# Editing a nanobody against the molybdopterin synthase sulfur carrier subunit

The starting design was a nanobody that sat with its CDR2 and CDR3 loops against the strands and C-terminal tail of its target, the molybdopterin synthase sulfur carrier subunit from Actinomycetes. Every structure and every effect on binding described here was computed rather than measured.

Target sequence: MKTVQTTETAVVTLTVRYFAAAKAAAGTAEEQLEVPAGATIDEALAAARSRHDTEFARVLERCSFLLDEVAVRDKSQVVHEGATLDVLPPFAGG

Starting nanobody: QVQLVESGGGSVQAGGSLRLSCAASGKTLGSYIIGWFRQAPGKEREGVAALIPILGRTYYADSVKGRFTVSLDNAKNTVYLQMNSLKPEDTALYYCAAVDIKNWGGDGPEAFDYWGQGTQVTVSA

Backbone model:
């Protein structure tokens, strides 16, 4: 009988970086998040929302994102260990 | 260390067109936010248009929407502002400005680290 030992990483860790209005709403320029292995960008964003207040959630709804400096078109994309997720609010104009 | 040089300004009659250029050197602009600003005599500098190349997004002031178009030529590392249907109210000194997206902290002129010296646009009635 063959025994397969799988050491599954229960979580992966990503760095979330916040810019402009998103930084103000988050209260920090960046933070580390732990999410289950296999989590999507949407699920990572839900984890971020749970750590912040209602204003942050409102700001986040209007943001665009980069994953490892590549624009995100599909938030069902899975985040990998060590990924960087940049949170970019819309340009409000000047 | 980004240096920006505007060109393409001049005098034109109302209804005319001009294309401004902003040539960048030192760094490629693909990871920057690029803005066009203008300042008329006796007025404060105002944002006209902005481009975030990595997101494929552009922004325009209401006063120029539908008339002005901003674009980037990556090969030439040059940003353009195409200005159509010009009005006397568009008369101003036009500046391009840039900030690395990683340093982006706001939308006003104070948020931009690099500036050109400006190019004059004069629109006569």
């Amino acid at each position: 009988m063959k025994t397969v030992q799988t050491t599954e990483t229960a979580v992966v860790t990503l760095t979330v970086r916040y810019f402009a209005a998103a930084k103000a709403a988050a209260g920090t320029a960046e933070e580390q998040l732990e999410v289950p292995a296999g989590a999507t960008i949407d699920e990572a964003l839900a984890a971020a929302r749970s750590r912040h207040d209602t204003e942050f959630a409102r700001v986040l709804e209007r943001c665009s994102f980069l994953l490892d400096e590549v624009a995100v078109r599909d938030k069902s994309q899975v985040v990998h260990e060590g990924a960087t997720l940049d949170v970019l609010p819309p340009f409000a104009g000047g | 260390q980004v240096q920006l040089v505007e060109s393409g300004g001049g005098s034109v009659q109302a209804g005319g067109s001009l294309r401004l250029s902003c040539a960048a050197s030192g760094k490629t602009l693909g990871s920057y936010i690029i803005g066009w600003f203008r300042q008329a005599p006796g007025k404060e500098r105002e944002g006209v248009a902005a481009l975030i190349p990595i997101l494929g997004r552009t922004y325009y002031a209401d006063s120029v929407k539908g008339r002005f178009t901003v674009s980037l030529d990556n090969a030439k590392n040059t940003v353009y502002l195409q200005m159509n249907s010009l009005k006397p109210e568009d008369t101003a000194l036009y500046y391009c400005a840039a900030v690395d997206i990683k340093n982006w902290g706001g939308d006003g002129p104070e948020a931009f680290d690099y500036w050109g010296q400006g190019t004059q646009v004069t629109v006569s009635a």

Numbering runs sequentially along each chain and follows no antibody scheme. In the target's tail, F91 was surrounded by the binder's A50, Y59, W104, D107 and F112. Over the strands, the binder's I54 rested on target L66, while its L55 and I101 met target L88. Polar links joined binder R57 to target S64, binder K102 to target E69, and binder D107 to the backbone of target A92.

This design was our first reference, meaning the best design so far, on which each variant was built and against which it was judged.

## Y59I and I101E

With Y59I and I101E installed, the nanobody was predicted to be a far inferior binder. In the reference, Y59 of CDR2 lay against target P90 and F91, and I101 of CDR3 against target L88. The variant had no reliable pose, so its contacts were unknown. Losing an aromatic ring or bringing a charge up to a leucine could each have been costly, and we kept neither edit.

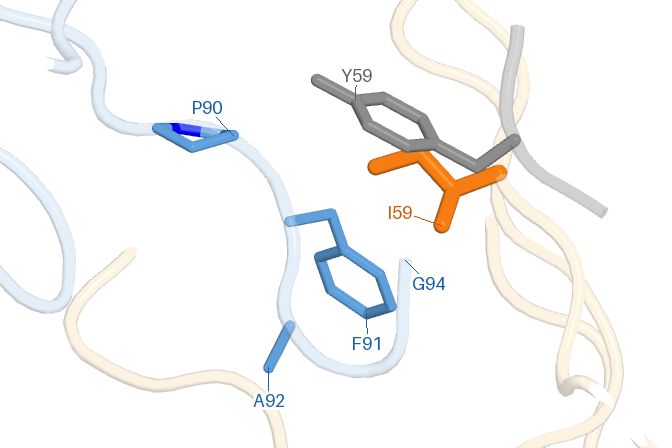
Y59I near target P90, F91, A92 and G94, with the old side chain gray, the new one orange and target residues blue. Throughout, dashed lines are the polar contacts of just the one model drawn; the text goes by what most predictions agree on, which may be fewer bonds.

## L55F

With L55F, predicted binding weakened sharply, and the edit was dropped. The binder's leucine had fitted against target S64 and L88, but the phenylalanine variant could not be placed with confidence. Both side chains are hydrophobic, so the likely trouble was the size and rigidity of the ring.

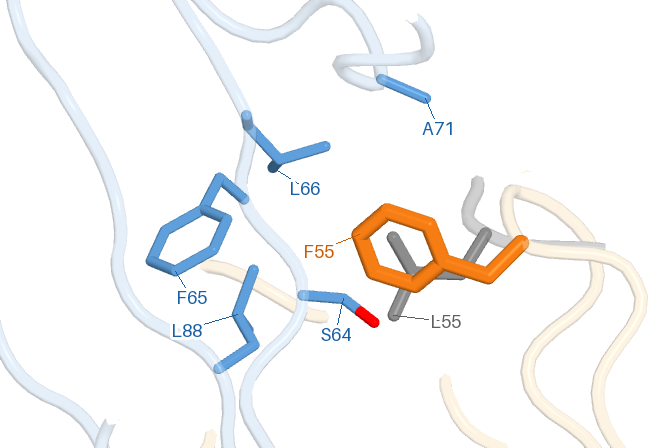
L55F beside target S64, F65, L66, A71 and L88.

## I101N and F112L

The variant carrying I101N and F112L showed a loss in predicted affinity and was set aside. These CDR3 residues had touched target L88 and F91, respectively, and where their replacements sat was uncertain. Asparagine is a polar partner for a leucine, and leucine offers a phenylalanine less surface than another ring does, so either edit may have contributed.

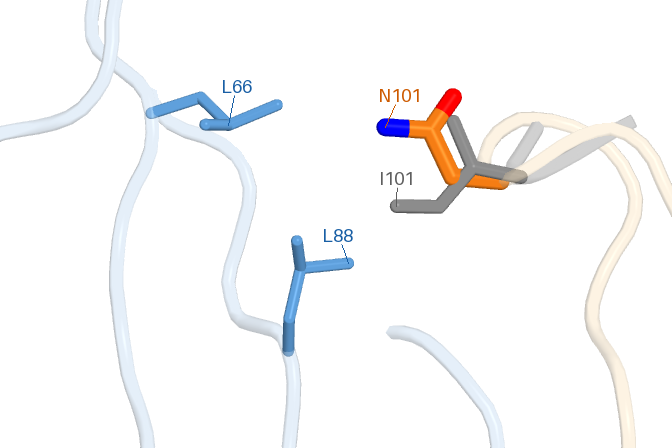
I101N with target L66 and L88.

## Y59M and K102R

When we introduced Y59M and K102R, what we saw was much looser predicted binding, so the reference stood. Binder K102 had formed a salt bridge with target E69, and arginine retained the positive charge. Methionine put a flexible chain in place of the flat ring beside target P90 and F91. That seemed the larger chemical change, but without a dependable pose or separate edits we could not assign blame.

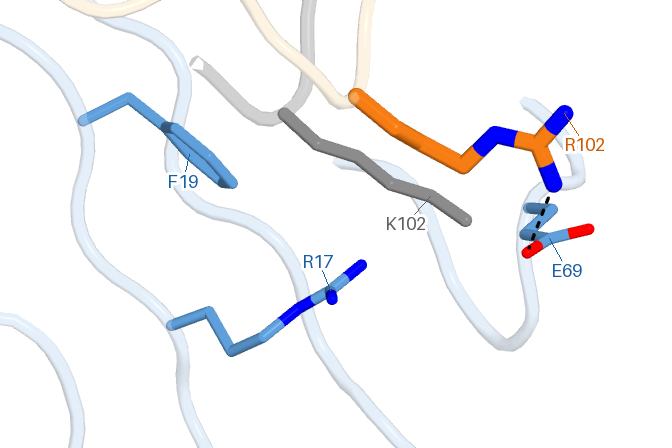
K102R near target R17, F19 and E69.

## I54T and Y59L

With I54T and Y59L in place, the modelled binder proved far inferior, and both were discarded. Threonine brought a hydroxyl to a position that had made hydrophobic contact with target L66, while leucine removed the ring next to target P90 and F91. Both plausibly weakened the packing, although no clear binding arrangement emerged.

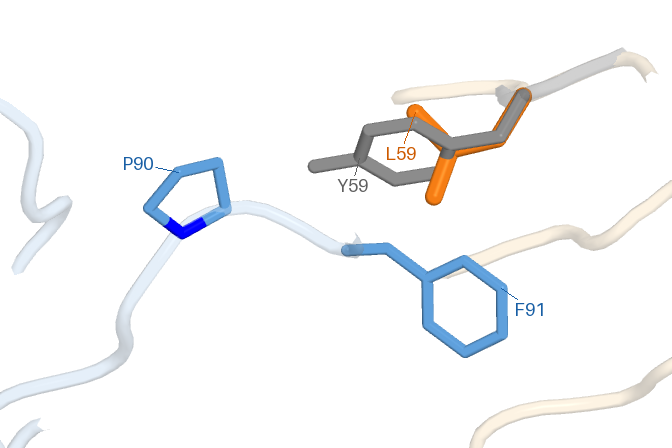
Y59L near target P90 and F91, with the variant laid onto the reference's pose.

## Y59H and D107Y

With Y59H and D107Y, computed binding fell steeply, and we kept the reference. Binder D107 had nestled against target F91 and A92 and hydrogen-bonded to the A92 backbone. A bulky tyrosine would struggle to reproduce that geometry, and histidine at 59 was smaller and more polar than the original ring. Both edits thus altered contacts with the tail, though the new pose was unresolved.

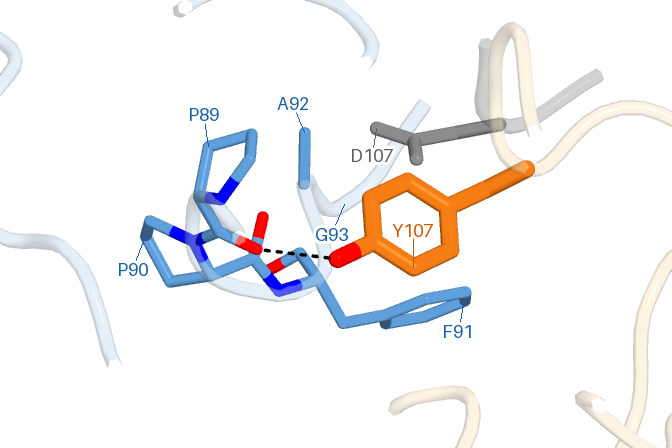
D107Y alongside target P89, P90, F91, A92 and G93.

## I54L and D107G

The I54L and D107G variant lost predicted affinity and was not carried forward. Leucine shifted the branch point of the side chain facing target L66, and glycine removed the carboxylate suited to the backbone of target A92. A lost hydrogen bond was a reasonable suspect, but the complex was too uncertain to confirm it.

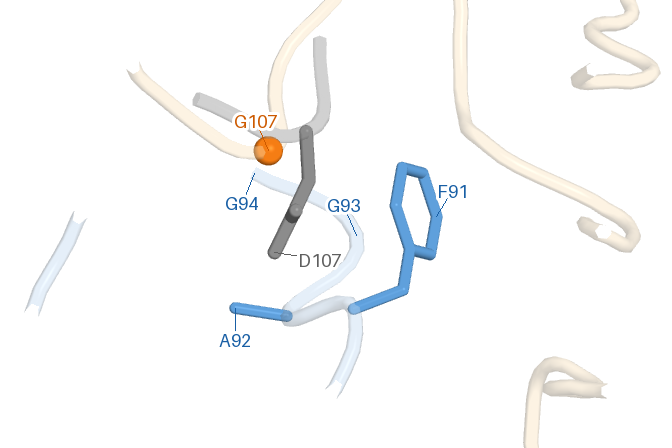
D107G beside target F91, A92, G93 and G94.

## Y59I and G105P

On introducing Y59I and G105P, we saw far looser modelled binding and retained neither. Binder G105 had only grazed target A20, but its neighbor W104 made a backbone-to-backbone hydrogen bond with that residue. Proline restricts the backbone and might have distorted this stretch of CDR3. There was no trustworthy pose to check, and losing the Y59 ring might have been enough.

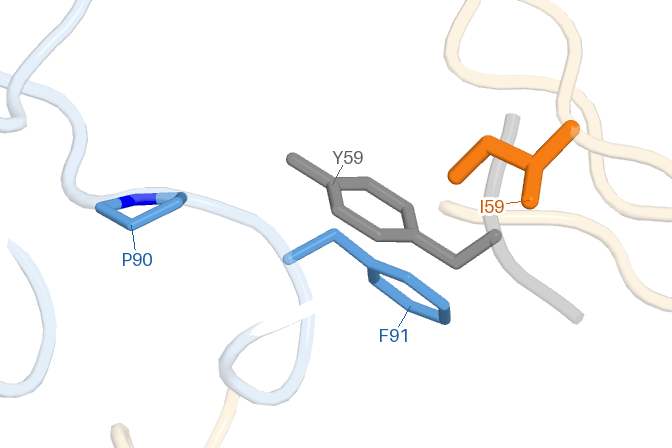
Y59I with target P90 and F91.

## I101P and W104M

Carrying I101P and W104M, the nanobody was expected to be a much poorer binder, and the reference held. W104 had spanned target A20, L88, P89 and F91, a surface that a slender methionine could hardly cover. Proline at 101 may also have bent the loop away from target L88. Both ideas remained inferences, since the variant found no convincing placement.

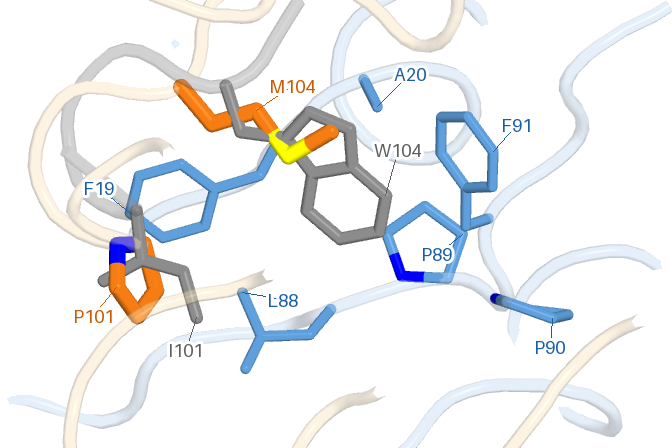
W104M and I101P among target F19, A20, L88, P89, P90 and F91.

## Y59F and D107Y

With Y59F and D107Y, predicted binding weakened greatly, and the pair was rejected. This time binder position 59 kept its ring and lost only a hydroxyl, yet the pose was again doubtful. Suspicion therefore leaned toward replacing the aspartate beside target A92, although a role for the hydroxyl could not be excluded.

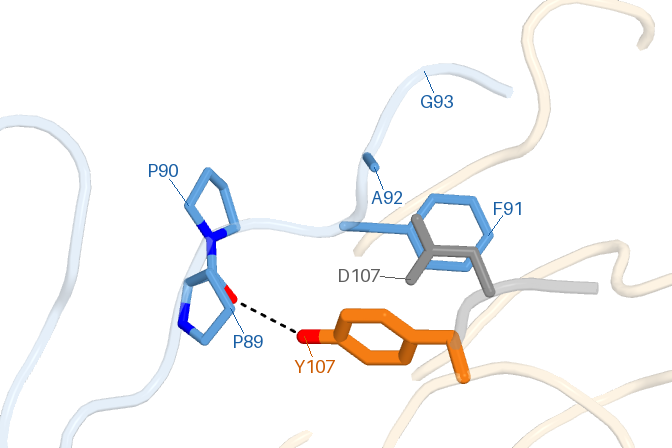
D107Y near the target stretch from P89 to G93.

## I33V and Y59L

The variant with I33V and Y59L suffered a large loss of predicted affinity and went no further. I33, in CDR1, had only brushed target F91, and valine shortened it by one carbon. Removing the tyrosine from target P90 and F91 seemed the likelier cause, given the earlier edits at 59, but the new contacts could not be established.

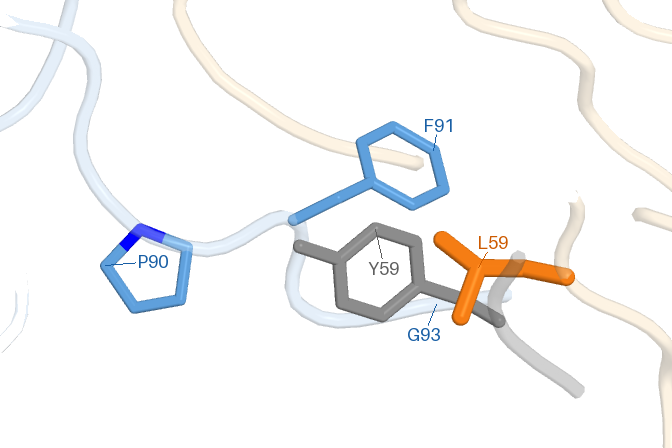
Y59L beside target P90, F91 and G93.

## D107W

When we introduced D107W alone, what we saw was much looser computed binding, so the aspartate stayed. Here the cost belonged to a single position. Although the variant's placement was unreliable, the chemistry suggested a reason: a short carboxylate can accept a hydrogen bond from the target backbone at A92, whereas an indole cannot do the same and needs far more room.

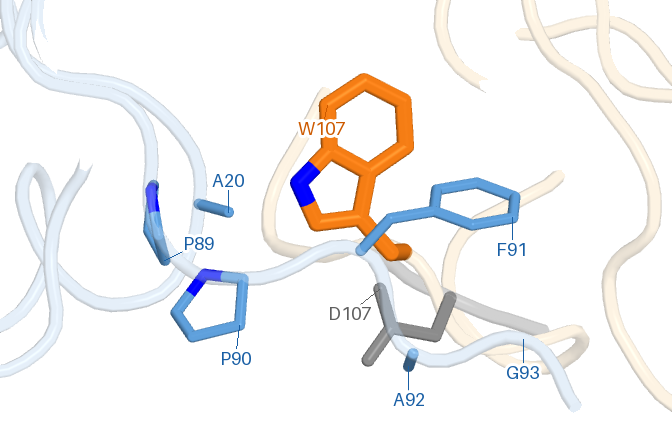
D107W with target A20 and P89 through G93.

## I101L and D107L

With I101L and D107L installed, the binder was predicted to be far inferior, and neither was kept. Leucine at 107 was close to aspartate in size, but its side chain could not hydrogen-bond to the target's tail. That hinted that polarity mattered as well as bulk. However, I101L also changed the shape presented to target L88, and no firm pose distinguished the two effects.

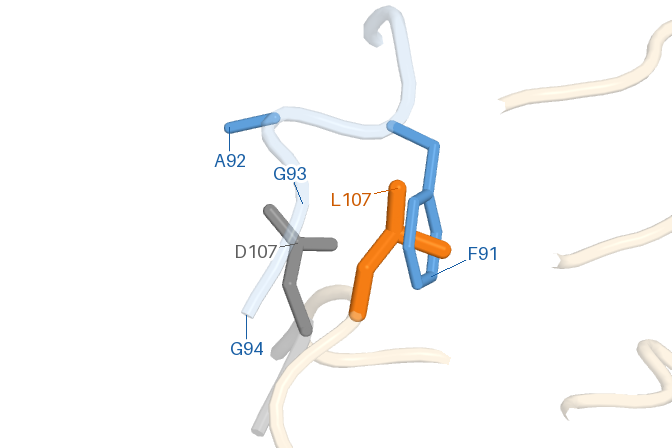
D107L near target F91, A92, G93 and G94, with the variant superimposed on the reference's pose.

## L55V

With L55V, predicted binding improved greatly, and this variant became the reference. Valine touched target S64 and L88, just as leucine had. Elsewhere, binder I33 now packed against target F91, while binder D107 gave up its packing against target A92. Taken with L55F, this suggested that space over the strands was tight, and that a shorter hydrophobic side chain let the nanobody settle more comfortably.

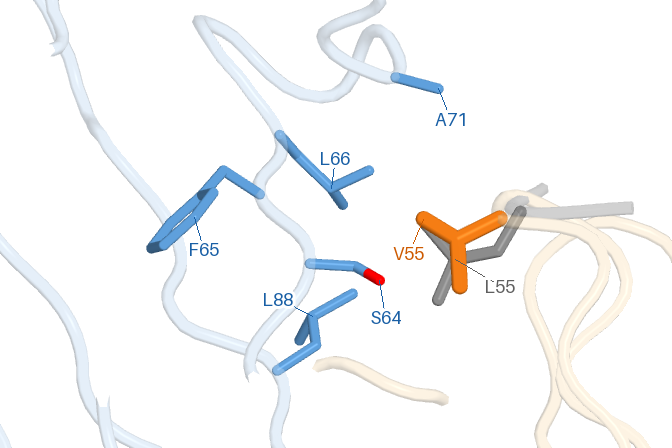
L55V against target S64, F65, L66, A71 and L88.

## K102L and G105E

The variant adding K102L and G105E to L55V gained predicted affinity, and both edits were carried forward. In the L55V reference, binder K102 no longer showed the starting salt bridge and only skimmed target F19. Leucine made a proper hydrophobic contact with that ring. Meanwhile, glutamate at 105 formed a salt bridge with K23 on a target helix, where glycine had scarcely reached target A20. Either new contact, or both, could have supplied the gain.

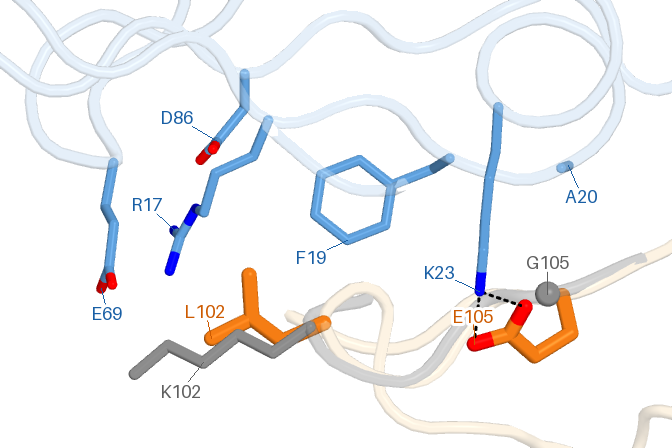
K102L and G105E among target R17, F19, A20, K23, E69 and D86.

## R57E and I101V

When we added R57E and I101V, what we saw was tighter predicted binding, and the variant became the reference. Binder R57 had hydrogen-bonded to target S64 and to the backbone of target R62, whereas glutamate made only glancing contact with S64. Valine at 101 preserved the packing against target L88, and binder L102 gained a contact with target E69.

These contacts did not readily explain the improvement, since hydrogen bonds were lost. Perhaps a negative charge was more welcome near target R62, or the smaller valine let CDR3 sit better.

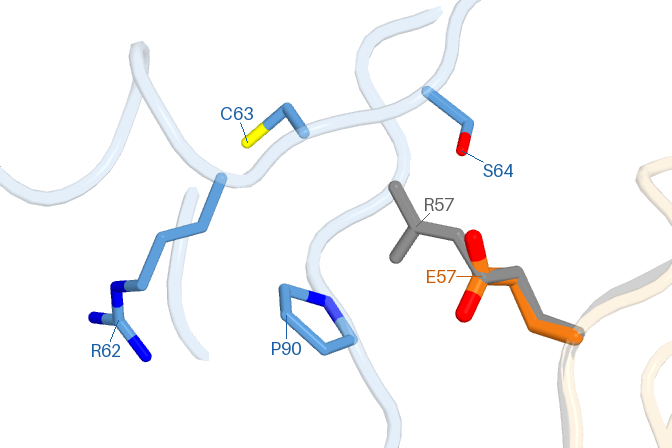
R57E near target R62, C63, S64 and P90.

## The design with L55V, R57E, I101V, K102L and G105E

The best design overall carried these five edits. It was predicted to bind far better than the starting nanobody, and its interface was modelled with confidence.

Final nanobody: QVQLVESGGGSVQAGGSLRLSCAASGKTLGSYIIGWFRQAPGKEREGVAALIPIVGETYYADSVKGRFTVSLDNAKNTVYLQMNSLKPEDTALYYCAAVDVLNWEGDGPEAFDYWGQGTQVTVSA

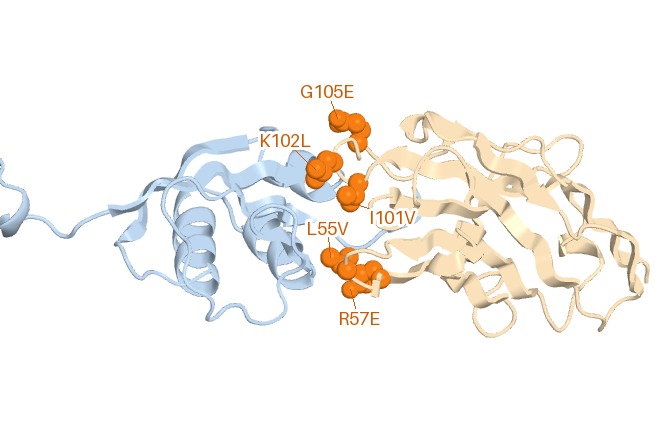
The whole final complex, with the target pale blue, the binder pale orange and the side chains that differ from the start as orange spheres.

So what did this target want? The predictions favored a hydrophobic, partly aromatic enclosure for target F91, built from binder I33, A50, Y59, W104 and F112. They favored aspartate at binder position 107, which in the final design hydrogen-bonded to the backbone of target A92 and G93. The broad W104 also reached target F19, L88 and P89 and kept its backbone bond with target A20.

Over the strands, the predictions favored compact hydrophobic residues: I54 on target L66, V101 on target L88 and, most clearly, V55 on target S64. Leucine at 102 against target F19 and glutamate at 105 opposite target K23 were favored as a pair, while glutamate at 57 was tested only alongside V101.

The clearest things to avoid, by these predictions, were large aromatic side chains at binder positions 55 and 107. Every variant that replaced Y59, W104 or F112, removed the aspartate at 107, or put proline in CDR3 also fared worse, though nearly all of that evidence came from paired edits. On balance, the predictions favored preserving the rings and the aspartate that held the tail, and keeping the side chains over the strands small and hydrophobic.